Engineer: The target is a SAM-dependent methyltransferase from Sphingomonadales, possibly one domain of it. The site spans several strands and their neighbouring loops, mixing charged and hydrophobic side chains. The binder is a nanobody, and both chains are numbered sequentially, without an antibody scheme.

Target: MHYPYIAPAGIVWMAPATSGWGTLVQGAQDRAEKDRRWPAMLRKLKGLRKRGRRAIRIVDADCGAGELLMHAVRRAREMGFVAIEGRGIDADPHLIASARRAAARHGDPAIGLVFEQDDMDKVLREEAEYPADLLLCPASDTDARELKALARTAADTVLWDRKSKPERGS

Starting binder: EVQLLESGGGEVQPGGSLRLSCAASGFTISGYIMHWYRQAPGKQREWVSTIGRSGNTNYAESVKGRFTISRDNAKNTLYLQMSSLRAEDTAVYYCAREGFGRGGGVVWGQGTLVTVKP

This is the structural model for those sequences.
Amino acid sequence: MHYPYIAPAGIVWMAPATSGWGTLVQGAQDRAEKDRRWPAMLRKLKGLRKRGRRAIRIVDADCGAGELLMHAVRRAREMGFVAIEGRGIDADPHLIASARRAAARHGDPAIGLVFEQDDMDKVLREEAEYPADLLLCPASDTDARELKALARTAADTVLWDRKSKPERGS
Amino acid sequence: EVQLLESGGGEVQPGGSLRLSCAASGFTISGYIMHWYRQAPGKQREWVSTIGRSGNTNYAESVKGRFTISRDNAKNTLYLQMSSLRAEDTAVYYCAREGFGRGGGVVWGQGTLVTVKP
């Protein structure tokens, strides 16, 4: 099937209020910018805009309370993307509930955010049908060869968390 | 085969209205981010409006309040309702399907001419 992934139930529509992001979540923005992947994320967003792209899809396969993904979509909007899809997943329902509350306080019609409690492998297989531009993955160990191969099919650019680096054990 | 076919262009007086259609085939329109662009003679193609997969919409400032993007998923068709047309809206209007990652590039329609004459 060549059709793109359709966002599941739980989509959070954000009202147009872009100025509210900076004033209500400053600490969360600061934490997001300290993520080791942040410079590469910015380079990807800027590169896509420079090539004339106007839409983007970002998936965070271990999103926590959503701070990194929400900041990324906000920065994409500031760069002039006019349709931004963000999908965050985490196994912890409390983190997802927190992410949904934070996203609901602000909105921009250009930004569609979805936060779900879900399984990473399942989501990556769904995303492989119509690969995202950017995928954020948690750290993985050396026995995750199949996961890393799957991640590369799910997005053009995959950024792994640095907490433990991927290594080949074979 | 993936195709986009625009229609509904024509001549209109200032202040008039037109509705453009873009019939999609080879894919399900609701599964993609869809755009309208336009290109005036001698100018670069410019973005006009977008509808996201969840139905959210966005507009260029120059058309906000006058143009409405919509889609009919049952007919697999994208629309641009244009009202309060001005001479500066004269252009060839293109429907476009956005691409992500490695999923392919933007798919363009052939365009439909809108002429706003005094």

Analyst: None of these binders has been made or assayed; all structures and outcomes are predictions. Each design is compared with the parent sequence, the best one so far.

Engineer: Does Gly101→Phe in the binder's CDR3 improve, impair or maintain binding?

Analyst: It likely impairs it. Glycine's backbone hydrogen-bonds to target Asp133, whereas the phenylalanine design has no reliable pose. The loop may not accommodate a ring here.

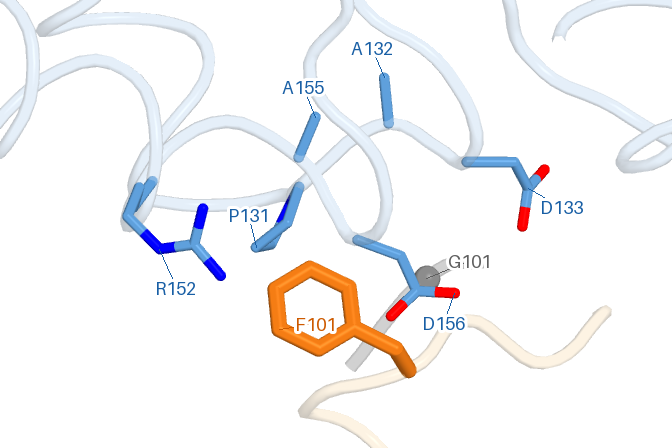
Gly101→Phe near target Pro131 and Asp133, with the old side chain gray, the new one orange and target residues blue. Here and below, any dashes link polar atoms that lie close in one sampled model; the discussion ignores those that don't recur across predictions.

Engineer: Should Arg102→His in CDR3 go into affinity maturation?

Analyst: Yes; it is predicted to boost binding and joins the parent sequence. Arginine hydrogen-bonds to the target backbone at Arg152, Thr153 and Ala155. Histidine instead rests against target Pro131 and Ala155, where a compact ring may fit better.

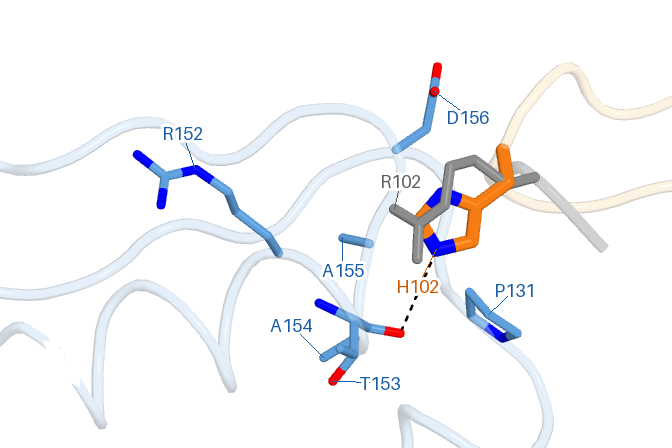
Arg102→His near target Pro131, Arg152, Thr153 and Ala155.

Engineer: True or false: Arg53→His in the binder's CDR2 weakens binding.

Analyst: True, as modelled. Histidine hydrogen-bonds to target Arg57 and Glu85, but arginine's salt bridge to Glu85 disappears. That charge pair seems worth having despite the like charge of Arg57 nearby.

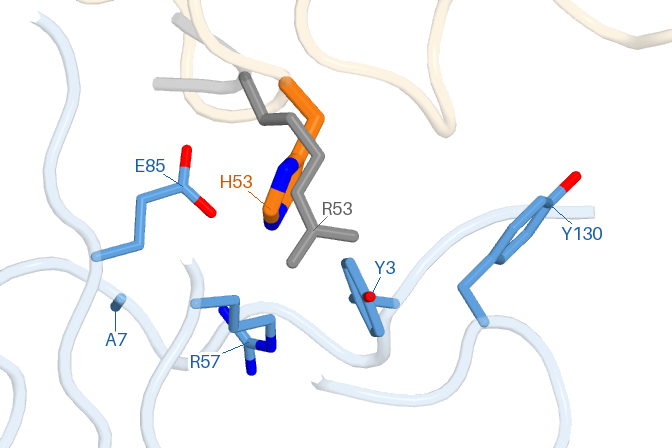
Binder Arg53→His near target Arg57 and Glu85.

Engineer: Which way does Gly101→His shift affinity?

Analyst: Sharply downward, by prediction. Glycine's backbone bonds to both target Pro131 and Asp133 in this parent sequence, and with histidine the binder cannot be placed reliably. A side chain may obstruct that close approach.

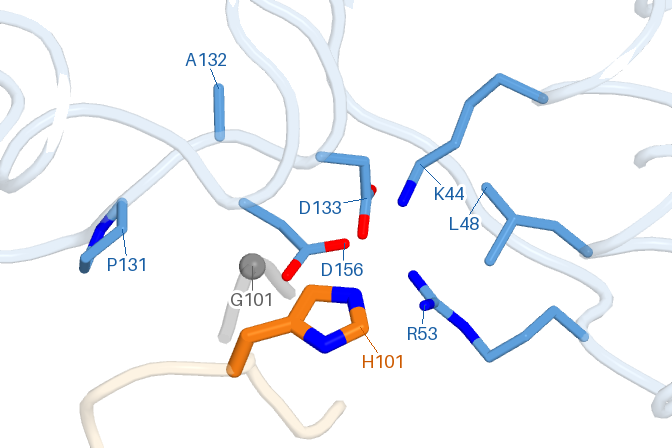
Gly101→His near target Pro131, Ala132 and Asp133.

Engineer: Estimate what Asn58→Gly in CDR2 does to binding.

Analyst: It likely impairs it. Asparagine hydrogen-bonds to the backbone of target Val82, which glycine only grazes. The binder shifts and loses its salt bridge to target Glu85, suggesting that asparagine helps position CDR2.

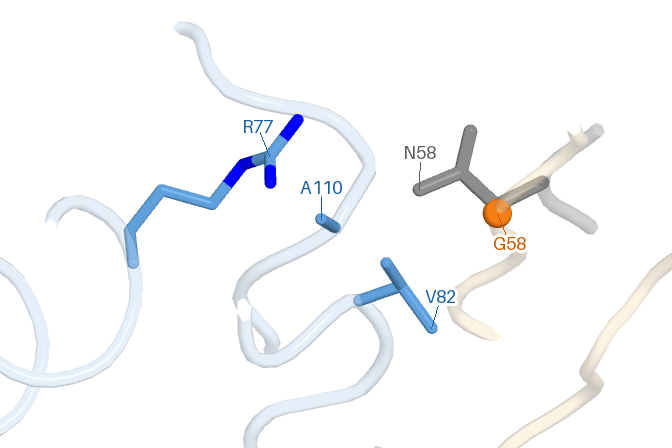
Asn58→Gly near target Arg77, Val82 and Ala110.

Engineer: Is His102→Asn worth carrying forward?

Analyst: No; it is expected to undermine binding. The residue leaves target Pro131 and Ala155 for Arg51, and the shifted pose lacks the Glu85 salt bridge. A small amide may be unable to replace the ring's packing.

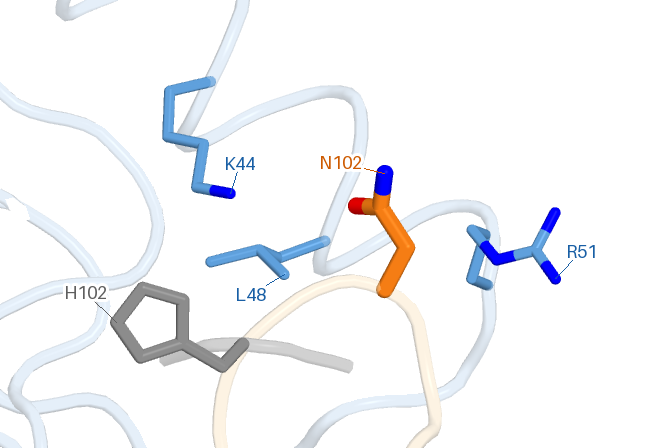
His102→Asn near target Lys44, Leu48 and Arg51, with the old binder laid onto the new pose.

Engineer: True or false: Gly31→Met in CDR1 makes a weaker binder.

Analyst: True, in the prediction. Glycine has no steady contact, and methionine reaches target Tyr130. However, the binder moves, and its Phe100 leaves target Ala55, Ile56 and Glu85 for Tyr130 and Pro131, apparently a poor exchange overall.

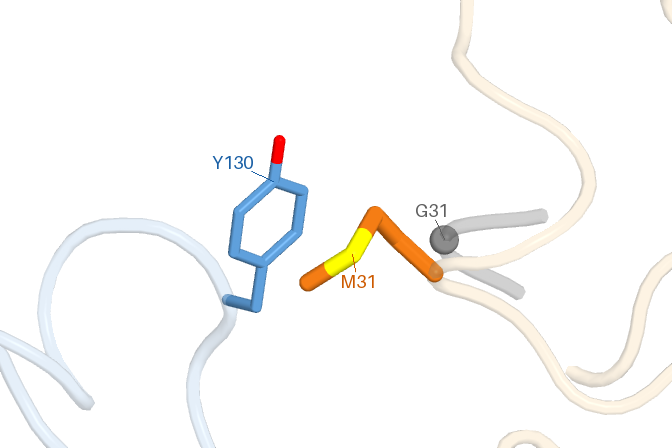
Gly31→Met near target Tyr130.

Engineer: Predict how His35→Tyr in CDR1 shifts affinity.

Analyst: Downward; predicted affinity drops. Histidine only brushes target Arg54 and Ala55, and tyrosine does the same with Ala55 and Ala83. The larger ring may displace the binder, whose Gly99 loses a backbone hydrogen bond to target Arg53.

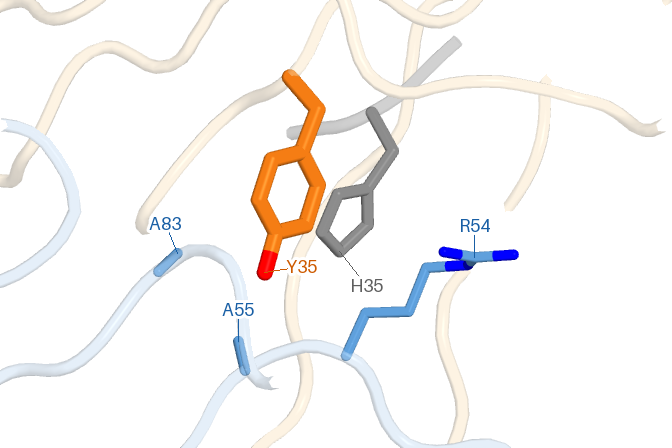
His35→Tyr near target Arg54, Ala55 and Ala83.

Engineer: Does Glu98→Ile in CDR3 help, hurt or preserve binding?

Analyst: It is predicted to hurt badly. Glutamate forms a salt bridge with target Arg53 and lies against Ala55. Isoleucine cannot pair with that charge, which may explain why no dependable pose emerges.

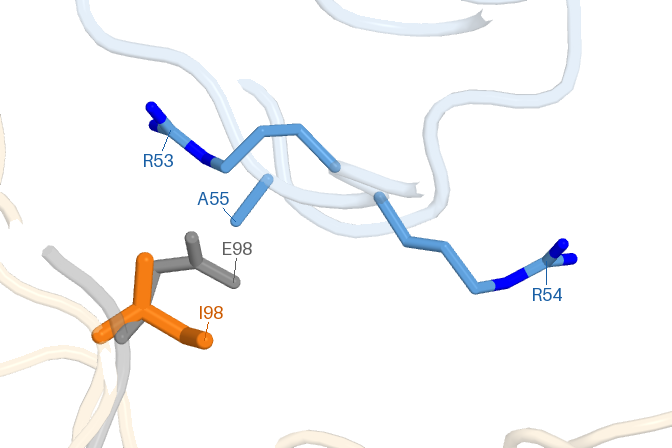
Glu98→Ile near target Arg53, Arg54 and Ala55.

Engineer: Should His102→Met go into affinity maturation?

Analyst: No; modelled binding weakens. Methionine trades target Pro131 and Ala155 for Gly47, Leu48 and Arg51. As with asparagine, the pose moves and the salt bridge to target Glu85 breaks, so the new packing may come at a cost elsewhere.

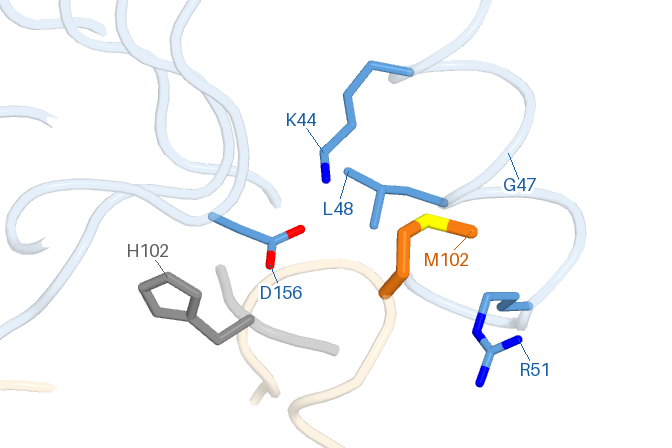
His102→Met near target Gly47, Leu48 and Arg51, with the old binder laid onto the new pose.

Engineer: True or false: Phe100→Asn in CDR3 weakens binding.

Analyst: True, and the predicted loss is large. Phenylalanine lies across target Ala55, Ile56, Arg57, Glu85 and Asp133. Asparagine makes only glancing contacts and seems too small to cover this surface. The pose shifts, and binder Gly101 loses its bond to Asp133.

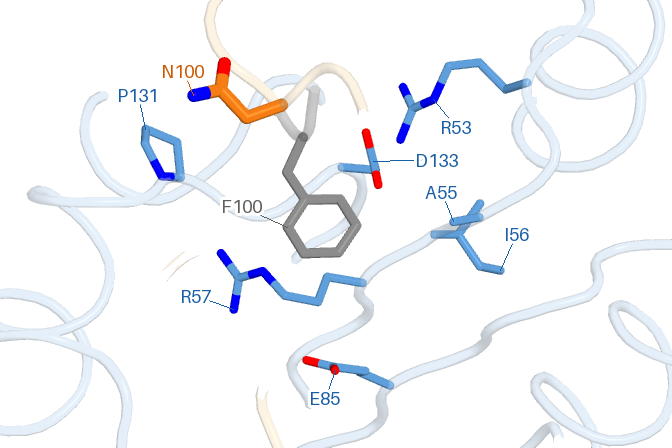
Phe100→Asn near target Ala55, Ile56, Arg57 and Asp133.

Engineer: In which direction does Gly101→Arg move affinity?

Analyst: Steeply downward, as computed. Glycine's backbone bonds to target Pro131 and Asp133 give way to an uncertain pose. Nearby target aspartates might attract arginine, but space or backbone shape probably matters more.

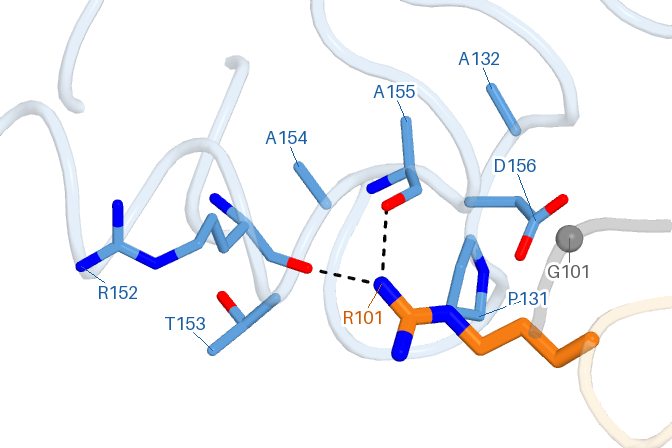
Gly101→Arg near target Pro131, Arg152 and Asp156.

Engineer: Estimate the effect of Gly101→Pro.

Analyst: It likely impairs binding severely, again leaving no trustworthy pose. Proline restricts the backbone and lacks an amide hydrogen. With phenylalanine, histidine and arginine also disfavored, bonding to target Pro131 and Asp133 seems to need glycine's size or flexibility.

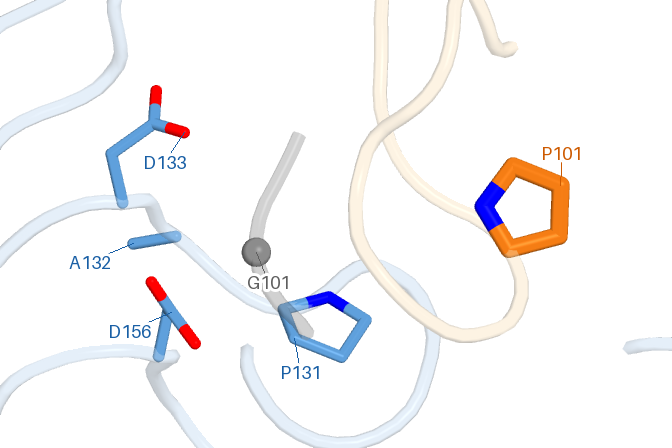
Gly101→Pro near target Pro131 and Asp133, with the variant laid onto the earlier design's pose.

Engineer: Is Gly52→Leu in CDR2 worth carrying forward?

Analyst: Yes; predicted binding improves greatly, and it joins the parent sequence. Glycine has no steady contact, while leucine nestles against target Ala83 and Ile111, plausibly filling a hydrophobic gap. In the adjusted pose, binder Asn56 bonds to the backbone of target Ile111, and binder Arg53 adds a backbone bond to target Glu85, though some packing elsewhere is lost.

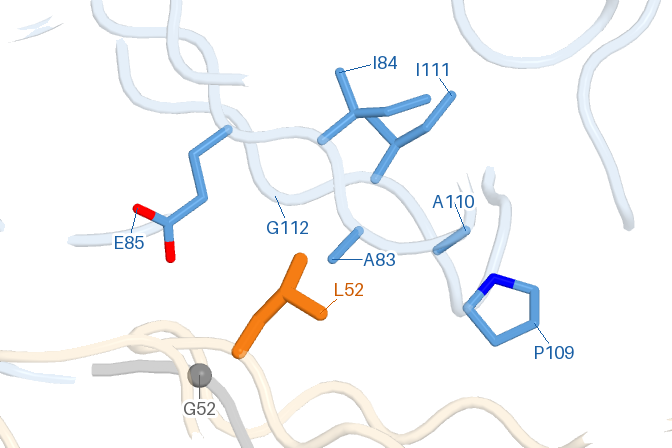
Gly52→Leu near target Ala83, Glu85 and Ile111.

Engineer: True or false: Arg53→Gln makes the binder weaker.

Analyst: True, by prediction. Glutamine keeps the packing and backbone bond with target Glu85, but loses the salt bridge and the contact with target Trp13. A neutral amide seems an incomplete substitute.

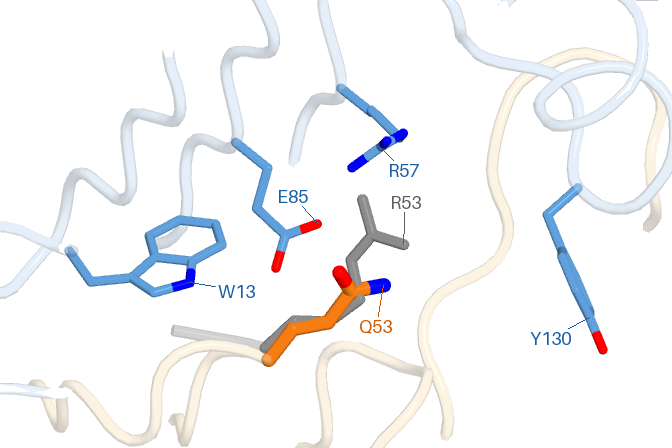
Binder Arg53→Gln near target Trp13, Arg57 and Glu85.

Engineer: Predict the direction in which Phe100→Arg shifts affinity.

Analyst: Neither; predicted affinity is about the same, and the parent sequence keeps phenylalanine. Arginine gives up target Ala55, Ile56, Arg57 and Asp133, but lies along Tyr130 and Pro131 and bonds to the Glu129 backbone. Binder Gly101 switches its bond from Asp133 to Pro131. Unlike asparagine, arginine may be long enough to find compensating contacts.

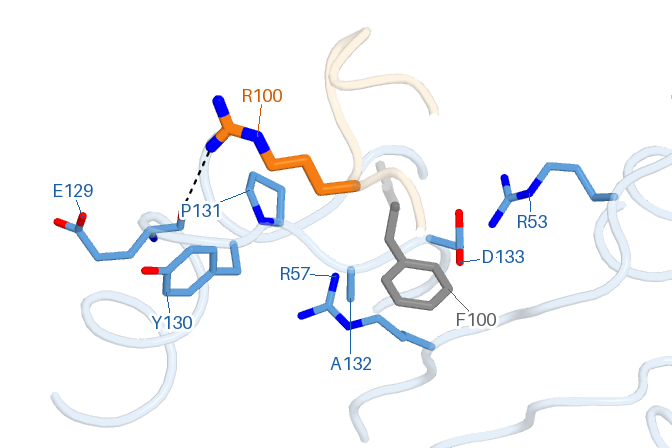
Phe100→Arg near target Glu129, Tyr130 and Pro131.

Engineer: Does Glu98→Tyr improve, impair or maintain binding?

Analyst: It is expected to impair it greatly. Tyrosine sits against target Arg54 and Ala55 but forfeits the salt bridge to target Arg53. Together with the isoleucine design, this suggests that packing cannot replace the negative charge.

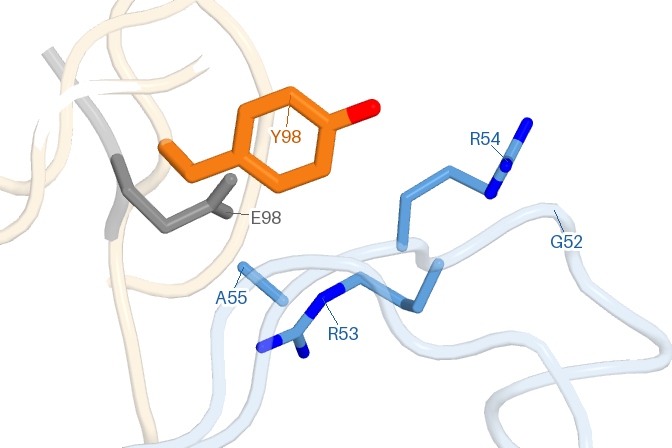
Glu98→Tyr near target Arg53, Arg54 and Ala55.

Engineer: Should the binder's Arg53→Asn go into affinity maturation?

Analyst: No; computed binding weakens. Like glutamine, asparagine still touches target Glu85 but lacks the salt bridge and the Trp13 contact. Histidine loses that bridge too, pointing to charge as the common factor.

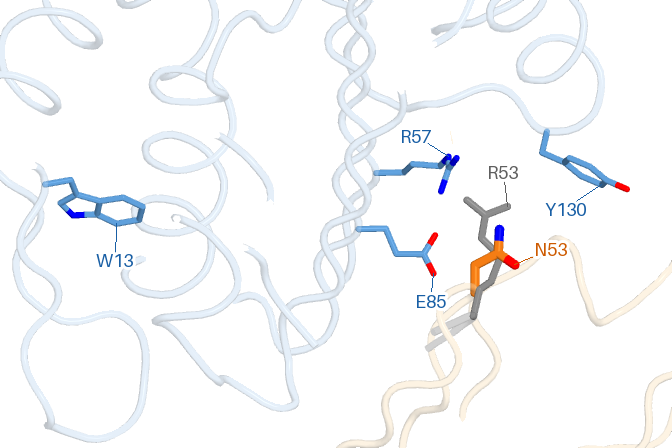
Binder Arg53→Asn near target Trp13, Arg57 and Glu85.

Engineer: Which design is best overall?

Analyst: The one carrying the substitutions Arg102→His and Gly52→Leu. It is predicted to bind far better than the start, with a confidently modelled interface in which binder His102 now rests against target Asp156.

Final binder: EVQLLESGGGEVQPGGSLRLSCAASGFTISGYIMHWYRQAPGKQREWVSTILRSGNTNYAESVKGRFTISRDNAKNTLYLQMSSLRAEDTAVYYCAREGFGHGGGVVWGQGTLVTVKP

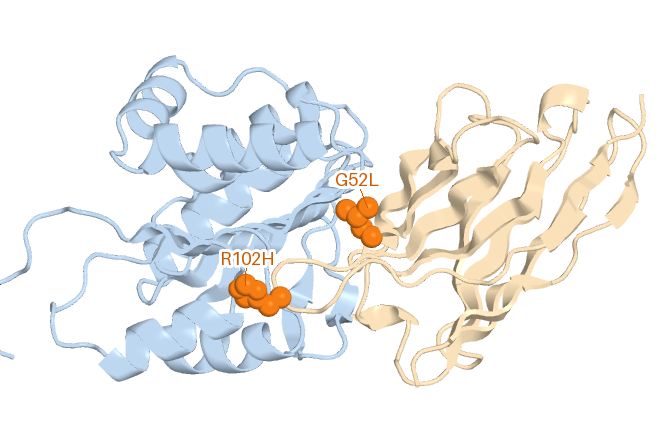
The whole final complex, with the target pale blue, the binder pale orange and side chains that differ from the start as orange spheres.

Engineer: What does this target want from a binder?

Analyst: The predictions favor two salt bridges: binder Glu98 to target Arg53, and binder Arg53 to target Glu85. In CDR2, they also favor hydrophobic leucine at 52 against target Ala83 and Ile111, and Asn58 bonding to the target's Val82 backbone. In CDR3, they favor glycine at 101, histidine at 102 and a large side chain at 100, where phenylalanine and arginine fare similarly.

They argue against neutralizing either salt bridge, replacing Gly101, shrinking positions 58 or 100, or placing methionine at 31 or tyrosine at 35. A new contact seems to help only when the rest of the interface can accommodate it.